An aspartate lies on a strand of the bacterial ribosomal silencing factor RsfS, placing a negative charge beside a patch of valine, leucine and tryptophan side chains. This mixed surface is the site addressed by a helical minibinder of 92 residues.

The RsfS sequence is: MTLDELTHLAAEAIDDLKGRDLRQLEVADLTSVTDRMLLVTGTSNRHVKSIANAVIMASKQSGRRPLGIEGLDQAEWVLVDLGDVVVHVMTAQSRAFYQLEKLWSAPGEGDISEPEAGSEDLGAGS

The starting binder is: SRRRRRRELREVKELIEVLVEILKEAGYGPSARWLRRRLEAKLEEGEVEKVLDVVETIIERIRGQKISPEARELIEEGRRMLREIREKRRRQ

The two are predicted to dock like this:
Amino acid sequence: MTLDELTHLAAEAIDDLKGRDLRQLEVADLTSVTDRMLLVTGTSNRHVKSIANAVIMASKQSGRRPLGIEGLDQAEWVLVDLGDVVVHVMTAQSRAFYQLEKLWSAPGEGDISEPEAGSEDLGAGS
Amino acid sequence: SRRRRRRELREVKELIEVLVEILKEAGYGPSARWLRRRLEAKLEEGEVEKVLDVVETIIERIRGQKISPEARELIEEGRRMLREIREKRRRQ
Repeated sequence: MTLDELTHLAAEAIDDLKGRDLRQLEVADLTSVTDRMLLVTGTSNRHVKSIANAVIMASKQSGRRPLGIEGLDQAEWVLVDLGDVVVHVMTAQSRAFYQLEKLWSAPGEGDISEPEAGSEDLGAGS
Repeated sequence: SRRRRRRELREVKELIEVLVEILKEAGYGPSARWLRRRLEAKLEEGEVEKVLDVVETIIERIRGQKISPEARELIEEGRRMLREIREKRRRQ
């Protein structure tokens, strides 16, 4: 199964359960432990658990057992490790608090200051 | 050689723990448990250089963010440990 096929399988499971604000992050250049992360929001702990279970079931039905599952019981943040793809299913509160996109998305330049001498720091913010 | 390898494994595990603390202090706590397990598994497979590369990349990425003085101190500790481990490996 290719990276894109695995991503599509997980994304379809998420969409079927009406997961919100799905983000796909390419992380292979940042780390060798996985290639891609999917971040998605559930509207409640129960919804988060349902989305996570759908991803787990879709993976199993494709013949690929998840390598690890974290946080399923509490369902405030669930991590489903599919190997080349890692899926994070979070409540809106947990997603805002933990700021995973900040760690795993476009390079951070720091928020120390804005360029003042007519020089643009195009690496600041995304 | 076996004694040196055991010491190296211990030192790399300590570095992973420092990374875990950096992640927690910088607000990435939930990723810390997953990363610890993935990095320890790679270490058990003998992939020491890959573990060091991942640790370095994450530390430098967090170092470029606006971080607390506590996180900055942990980062400096991790960078020193990383340099020492790599120095010892170069002399093999």

In the starting model, the binder's second helix lays Pro30 and Trp34 against the target's strands, while its Arg38 pairs with that aspartate, Asp81. The third helix runs past target Leu30 to Ser32 and Leu103 to Pro107. All structures here are predicted, and each mutation's effect is deduced from how a model rates the interface, with nothing measured. Every trial alters the best design so far, called the incumbent, and is compared with it.

## Trial 1: G27F and R61N

With G27F in a binder loop and R61N in the third helix, the modelled interaction is essentially unchanged. Phe27 rests against target Phe97 and Tyr98, where glycine only brushed Tyr98. Asn61 keeps the arginine's hydrogen bonds to the backbone of target Leu103 and Ser105, adds one to Lys102 and gives up Pro107. The new contacts bring no net benefit, and neither mutation is kept.

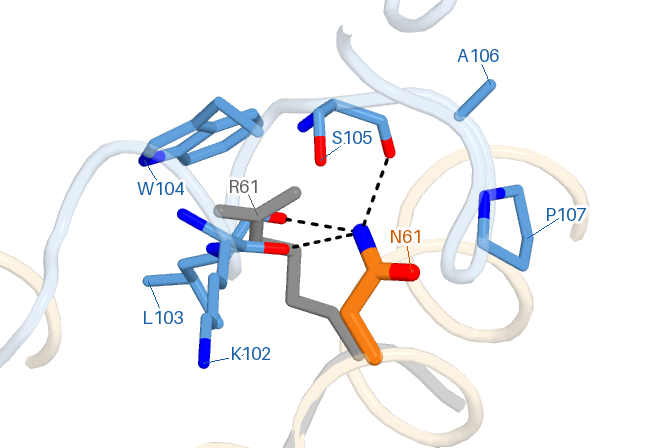
R61N near target Lys102 to Pro107, with the old binder overlaid on the new pose, the old side chain gray, the new one orange and target residues blue. In every panel, a dashed line is a polar contact in that particular model; the text counts only contacts that most of the models share.

## Trial 2: T57L and R61N

Pairing T57L with R61N, both in the third helix, makes the modelled interaction stronger. Thr57 touched only target Leu30, whereas leucine also reaches Trp104 and Pro107. Asn61 again bonds to the backbone of target Leu103 and Ser105. Better coverage of nonpolar surface by the leucine is a plausible cause, but neither mutation is tested alone. Both are carried forward.

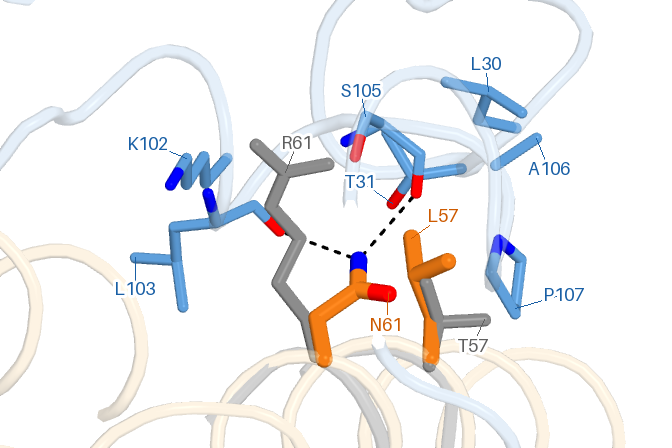
T57L and R61N near target Leu30, Leu103, Ser105 and Pro107, with the old binder overlaid on the new pose.

## Trial 3: R90H

R90H, near the end of the binder's fourth helix, leaves the modelled interaction much as it was. Neither arginine nor histidine makes lasting contact with RsfS, so the position appears to lie outside the working interface. The incumbent keeps Arg90.

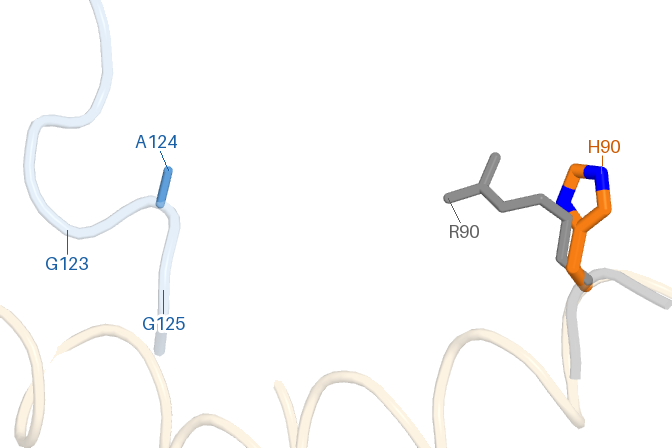
R90H with target Gly123, Ala124 and Gly125.

## Trial 4: R38A

When R38A is made in the second helix, the modelled interaction becomes much weaker. Arg38 forms a salt bridge with target Asp81, hydrogen-bonds to the backbone of Val33 and Gly83, and leans on Val33. Alanine has neither the reach nor the polar groups for this, and the variant cannot be placed reliably on the target. The arginine probably anchors the helix, and it stays.

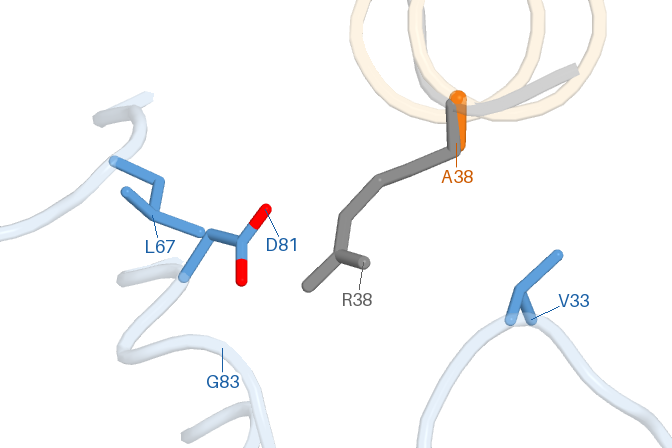
R38A near target Val33, Asp81 and Gly83, with the variant overlaid on the earlier design's pose.

## Trial 5: R63Y

The third-helix mutation R63Y makes no appreciable difference to the modelled interaction. Arg63 only grazes Glu116 in the target's tail, and tyrosine finds no consistent partner. Such a glancing approach between opposite charges seems to be worth little. The mutation is dropped.

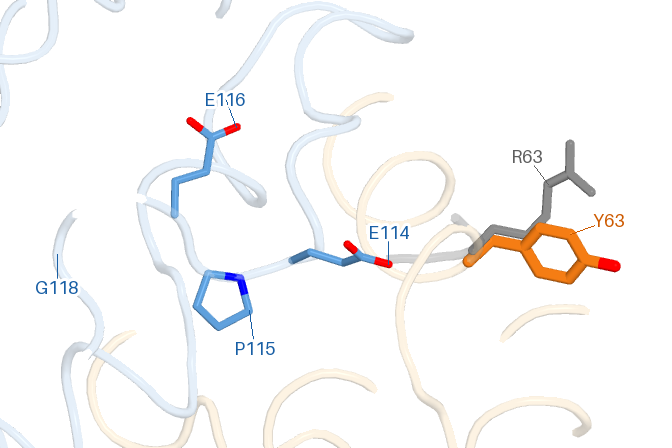
R63Y with target Glu114, Pro115 and Glu116.

## Trial 6: Q65M

Q65M, in the loop after the third helix, strengthens the modelled interaction. Glutamine skimmed target Lys102 and Leu103, while methionine settles against both. A flexible nonpolar side chain likely suits the leucine and the lysine's hydrocarbon stem better than an amide does. Met65 joins the incumbent.

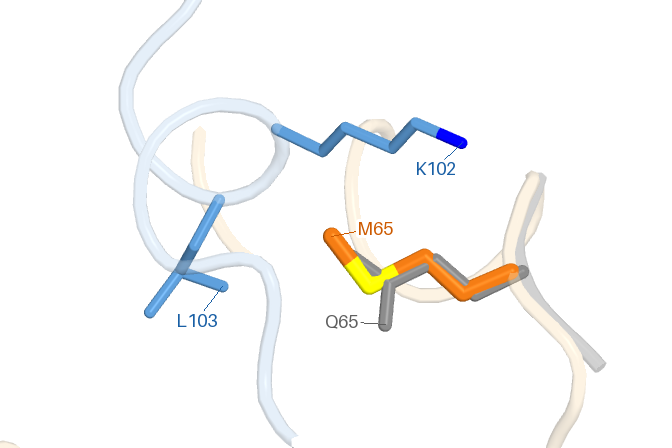
Q65M beside target Lys102 and Leu103.

## Trial 7: S31W

With S31W in the second helix, the modelled interaction weakens sharply. Ser31 sits just within reach of target Trp77, Leu79, His88 and Leu100, and tryptophan presses against them all. However, binder Pro30 loses target Trp77, and binder Trp34 loses target Thr34 and Met37. The large ring appears to prop the helix away from its other partners. Serine is retained.

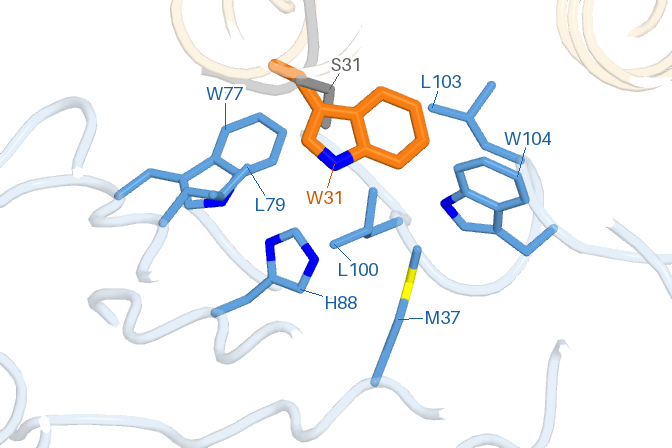
S31W among target Trp77, Leu79, His88 and Leu100.

## Trial 8: N61M and I62N

Introducing N61M and I62N together in the third helix leaves the modelled interaction far weaker. In the incumbent, Asn61 bonds to the backbone of target Leu103 and Ser105, and Ile62 lies against Leu103. Methionine cannot donate those side-chain hydrogen bonds, and asparagine puts a polar group where a nonpolar one met the leucine. Either could be responsible, and the variant has no dependable docked structure to inspect. Both are discarded.

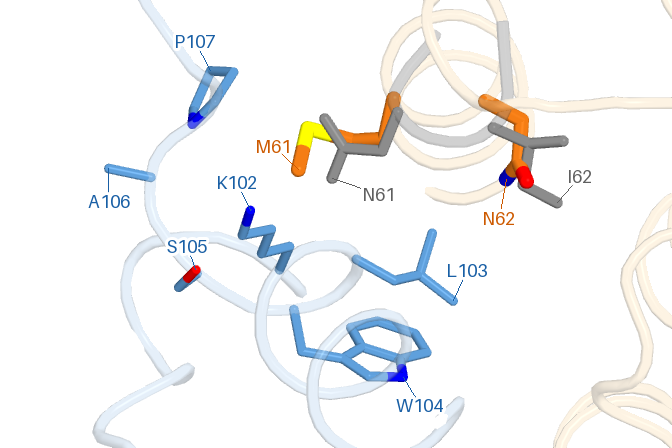
N61M and I62N near target Lys102 to Pro107.

## Trial 9: V54F

V54F, earlier in the third helix, greatly weakens the modelled interaction. In the incumbent, binder Val54 touches target Val33, part of a loop that runs close to the helix. With phenylalanine the model finds no convincing arrangement of the complex, which suggests there is too little room for a ring. Valine remains.

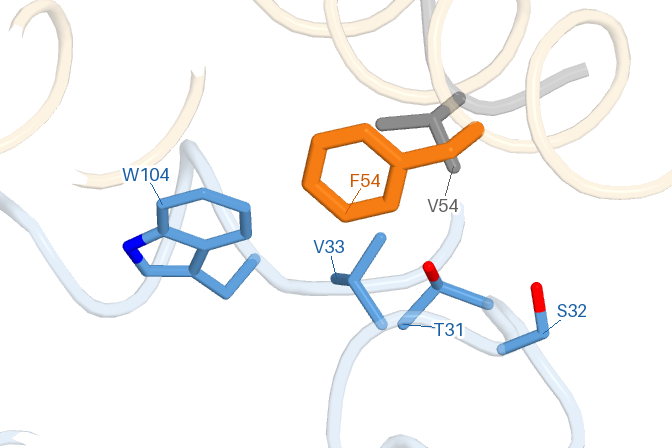
V54F near target Thr31, Ser32, Val33 and Trp104.

## Trial 10: P30R and K50R

The modelled interaction is much weaker after P30R in the second helix and K50R in the third. Binder Pro30 had rested on target Trp77, and Lys50 on target Ser32, but the variant's placement is too uncertain to assign contacts. Replacing a compact proline with a long charged chain is the more drastic change, though the two effects cannot be separated. Neither is adopted.

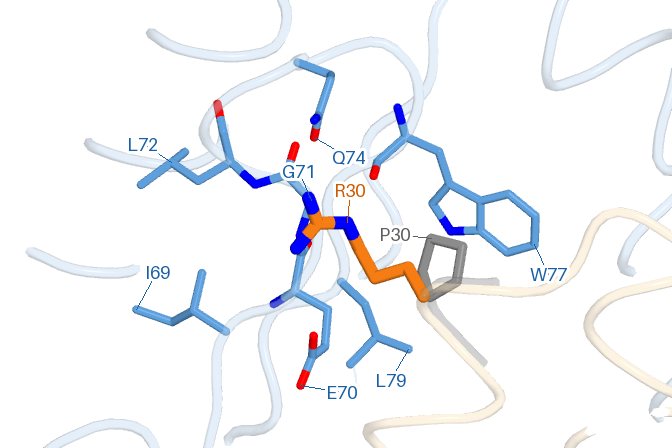
P30R near target Glu70, Trp77 and Leu79, with the variant overlaid on the earlier design's pose.

## Trial 11: S31T

S31T gives a stronger modelled interaction. Like serine, threonine makes only light contact with target Trp77, Leu79, His88 and Leu100, but it also approaches Leu103 and Trp104. Set beside the tryptophan result, this suggests a shallow space that accepts an extra methyl group but not a bulky ring. Thr31 becomes part of the incumbent.

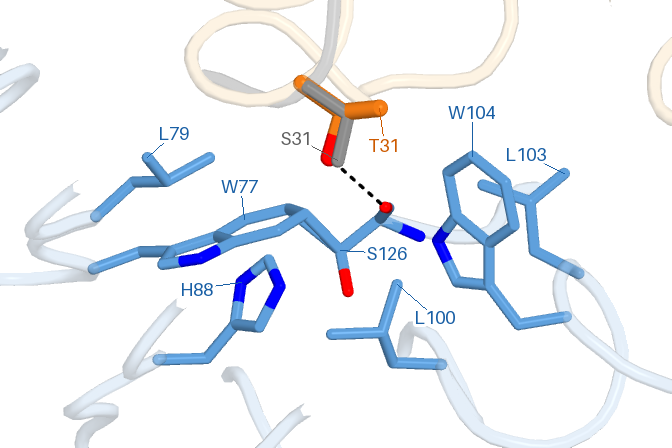
S31T among target Trp77, Leu79, His88, Leu100, Leu103 and Trp104.

## Trial 12: Y28K

Making Y28K in the loop before the second helix weakens the modelled interaction considerably. Tyr28 nestles among target Trp77, Tyr98, Leu100 and Leu103. Lysine still meets Trp77 and Leu103 and bonds to the Tyr98 backbone, but it no longer lies against Tyr98 or Leu100. The backbone hydrogen bond from binder Gly27 to Tyr98 also disappears. A thin, charged chain seems a poor filler for this nonpolar cluster, so tyrosine stays.

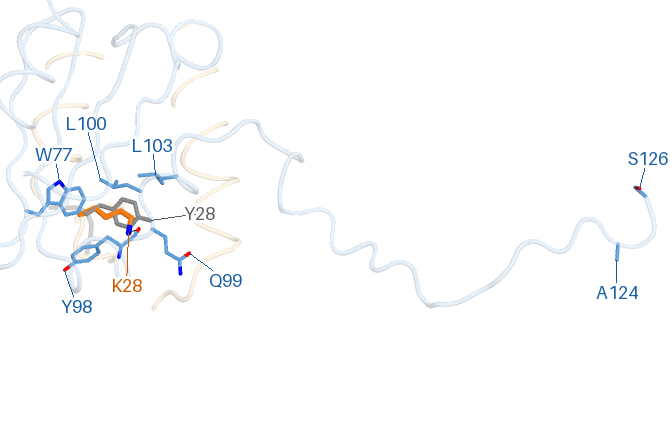
Y28K among target Trp77, Tyr98, Leu100 and Leu103.

## Trial 13: V54T

With V54T, the modelled interaction grows stronger. Threonine trades valine's contact with target Val33 for contact and a hydrogen bond with target Thr31, while binder Leu39 now reaches Val33. Unlike phenylalanine, threonine preserves valine's size, and its hydroxyl probably suits the polar side of this loop. The mutation is kept.

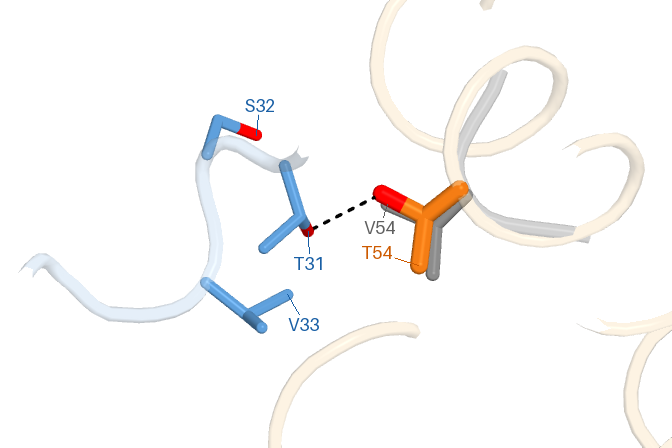
V54T beside target Thr31, Ser32 and Val33.

## Trial 14: I62V

The modelled interaction holds steady with I62V. Valine, shorter by a carbon, only grazes the target Leu103 that isoleucine touched firmly. A looser fit here is apparently tolerated, although that does not show whether the polar asparagine of trial 8 would be. Ile62 stays in the incumbent.

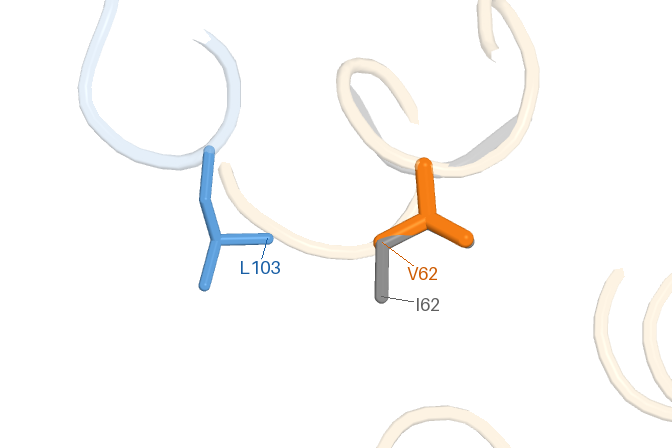
I62V beside target Leu103.

## Trial 15: K24E and W34F

K24E in the first helix and W34F in the second together strengthen the modelled interaction. Position 24 has no persistent target partner in either form. Phe34 keeps the tryptophan's contacts with target Val33, Thr34, Leu79, Asp81, Val86 and Trp104, but loses Met37 and the hydrogen bond to Asp81.

Meanwhile, binder Arg37 gains a salt bridge to Asp81 and Pro30 reaches target Leu79, though binder Leu35, Thr54 and Leu57 each lose some contact. The smaller ring may let the helix seat better, but a contribution from the charge reversal cannot be excluded. Both mutations go forward.

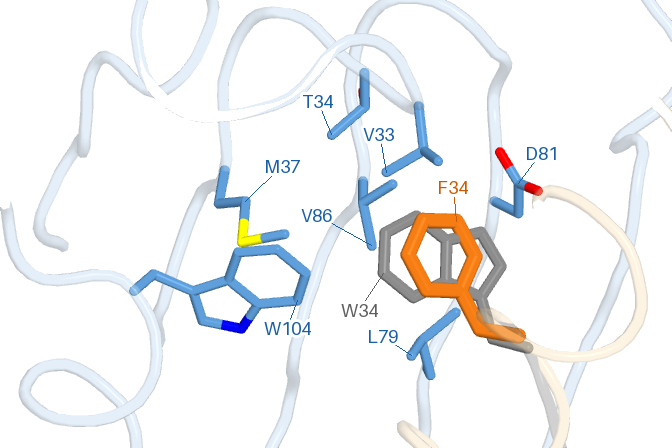
W34F among target Val33, Thr34, Met37, Leu79, Asp81, Val86 and Trp104.

## Trial 16: G29N and R33A

After G29N and R33A, at the start of the second helix, the modelled interaction is stronger. Residue 29 stays clear of the target, and Ala33 still touches target Glu70 but lacks the arginine's salt bridge. Elsewhere, binder Gly27 bonds to target Tyr98 again, Leu35 and Leu57 recover target Val33 and Trp104 respectively, and binder Leu23 loses target Leu103. Contacts at the mutated positions do not explain the gain, which may be indirect and cannot be assigned to either mutation. Both are kept.

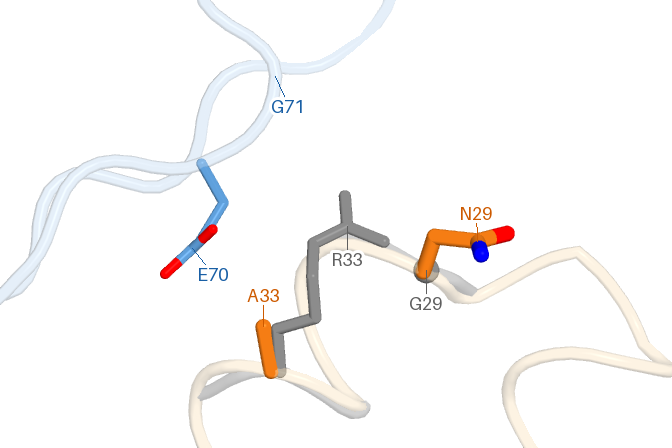
G29N and R33A near target Glu70 and Gly71.

## The final design

The best design overall comes from trial 16 and carries K24E, G29N, S31T, R33A, W34F, V54T, T57L, R61N and Q65M. Its modelled interaction is far stronger than the starting binder's, and its interface is predicted with confidence.

Its sequence is: SRRRRRRELREVKELIEVLVEILEEAGYNPTAAFLRRRLEAKLEEGEVEKVLDTVELIIENIRGMKISPEARELIEEGRRMLREIREKRRRQ

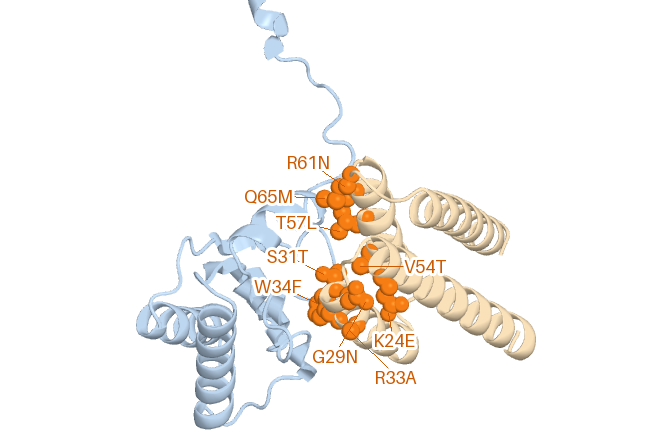
The whole final complex, with RsfS pale blue, the binder pale orange and side chains that differ from the start as orange spheres.

## What RsfS wants from a binder

The predictions favor a nonpolar core flanked by well-placed polar groups. Binder position 28 needs a broad ring such as tyrosine for target Trp77, Tyr98, Leu100 and Leu103. Position 38 needs arginine's reach to target Asp81 and the nearby backbone, with binder Arg37 bridging to Glu70 and Asp81. Between them, the best model has proline at 30 and phenylalanine at 34 lying over the target's strands.

At binder positions 31 and 54, the predictions favor small side chains, with threonine the best tried at each. Methionine is preferred at 65, against target Leu103. Leucine at 57 covers target Leu30 and Trp104, asparagine at 61 bonds to exposed target backbone, and isoleucine or valine serves at 62. The evidence for 30, 34, 57 and 61 comes only from paired mutations.

The changes to avoid are bulky rings at 31 or 54, lysine at 28 and loss of the arginine at 38, along with the pairs N61M with I62N and P30R with K50R. The substitutions tried at 63 and 90 offer no predicted benefit. Extra contacts at one position can cost its neighbours theirs, so judge each mutation by how the whole interface sits.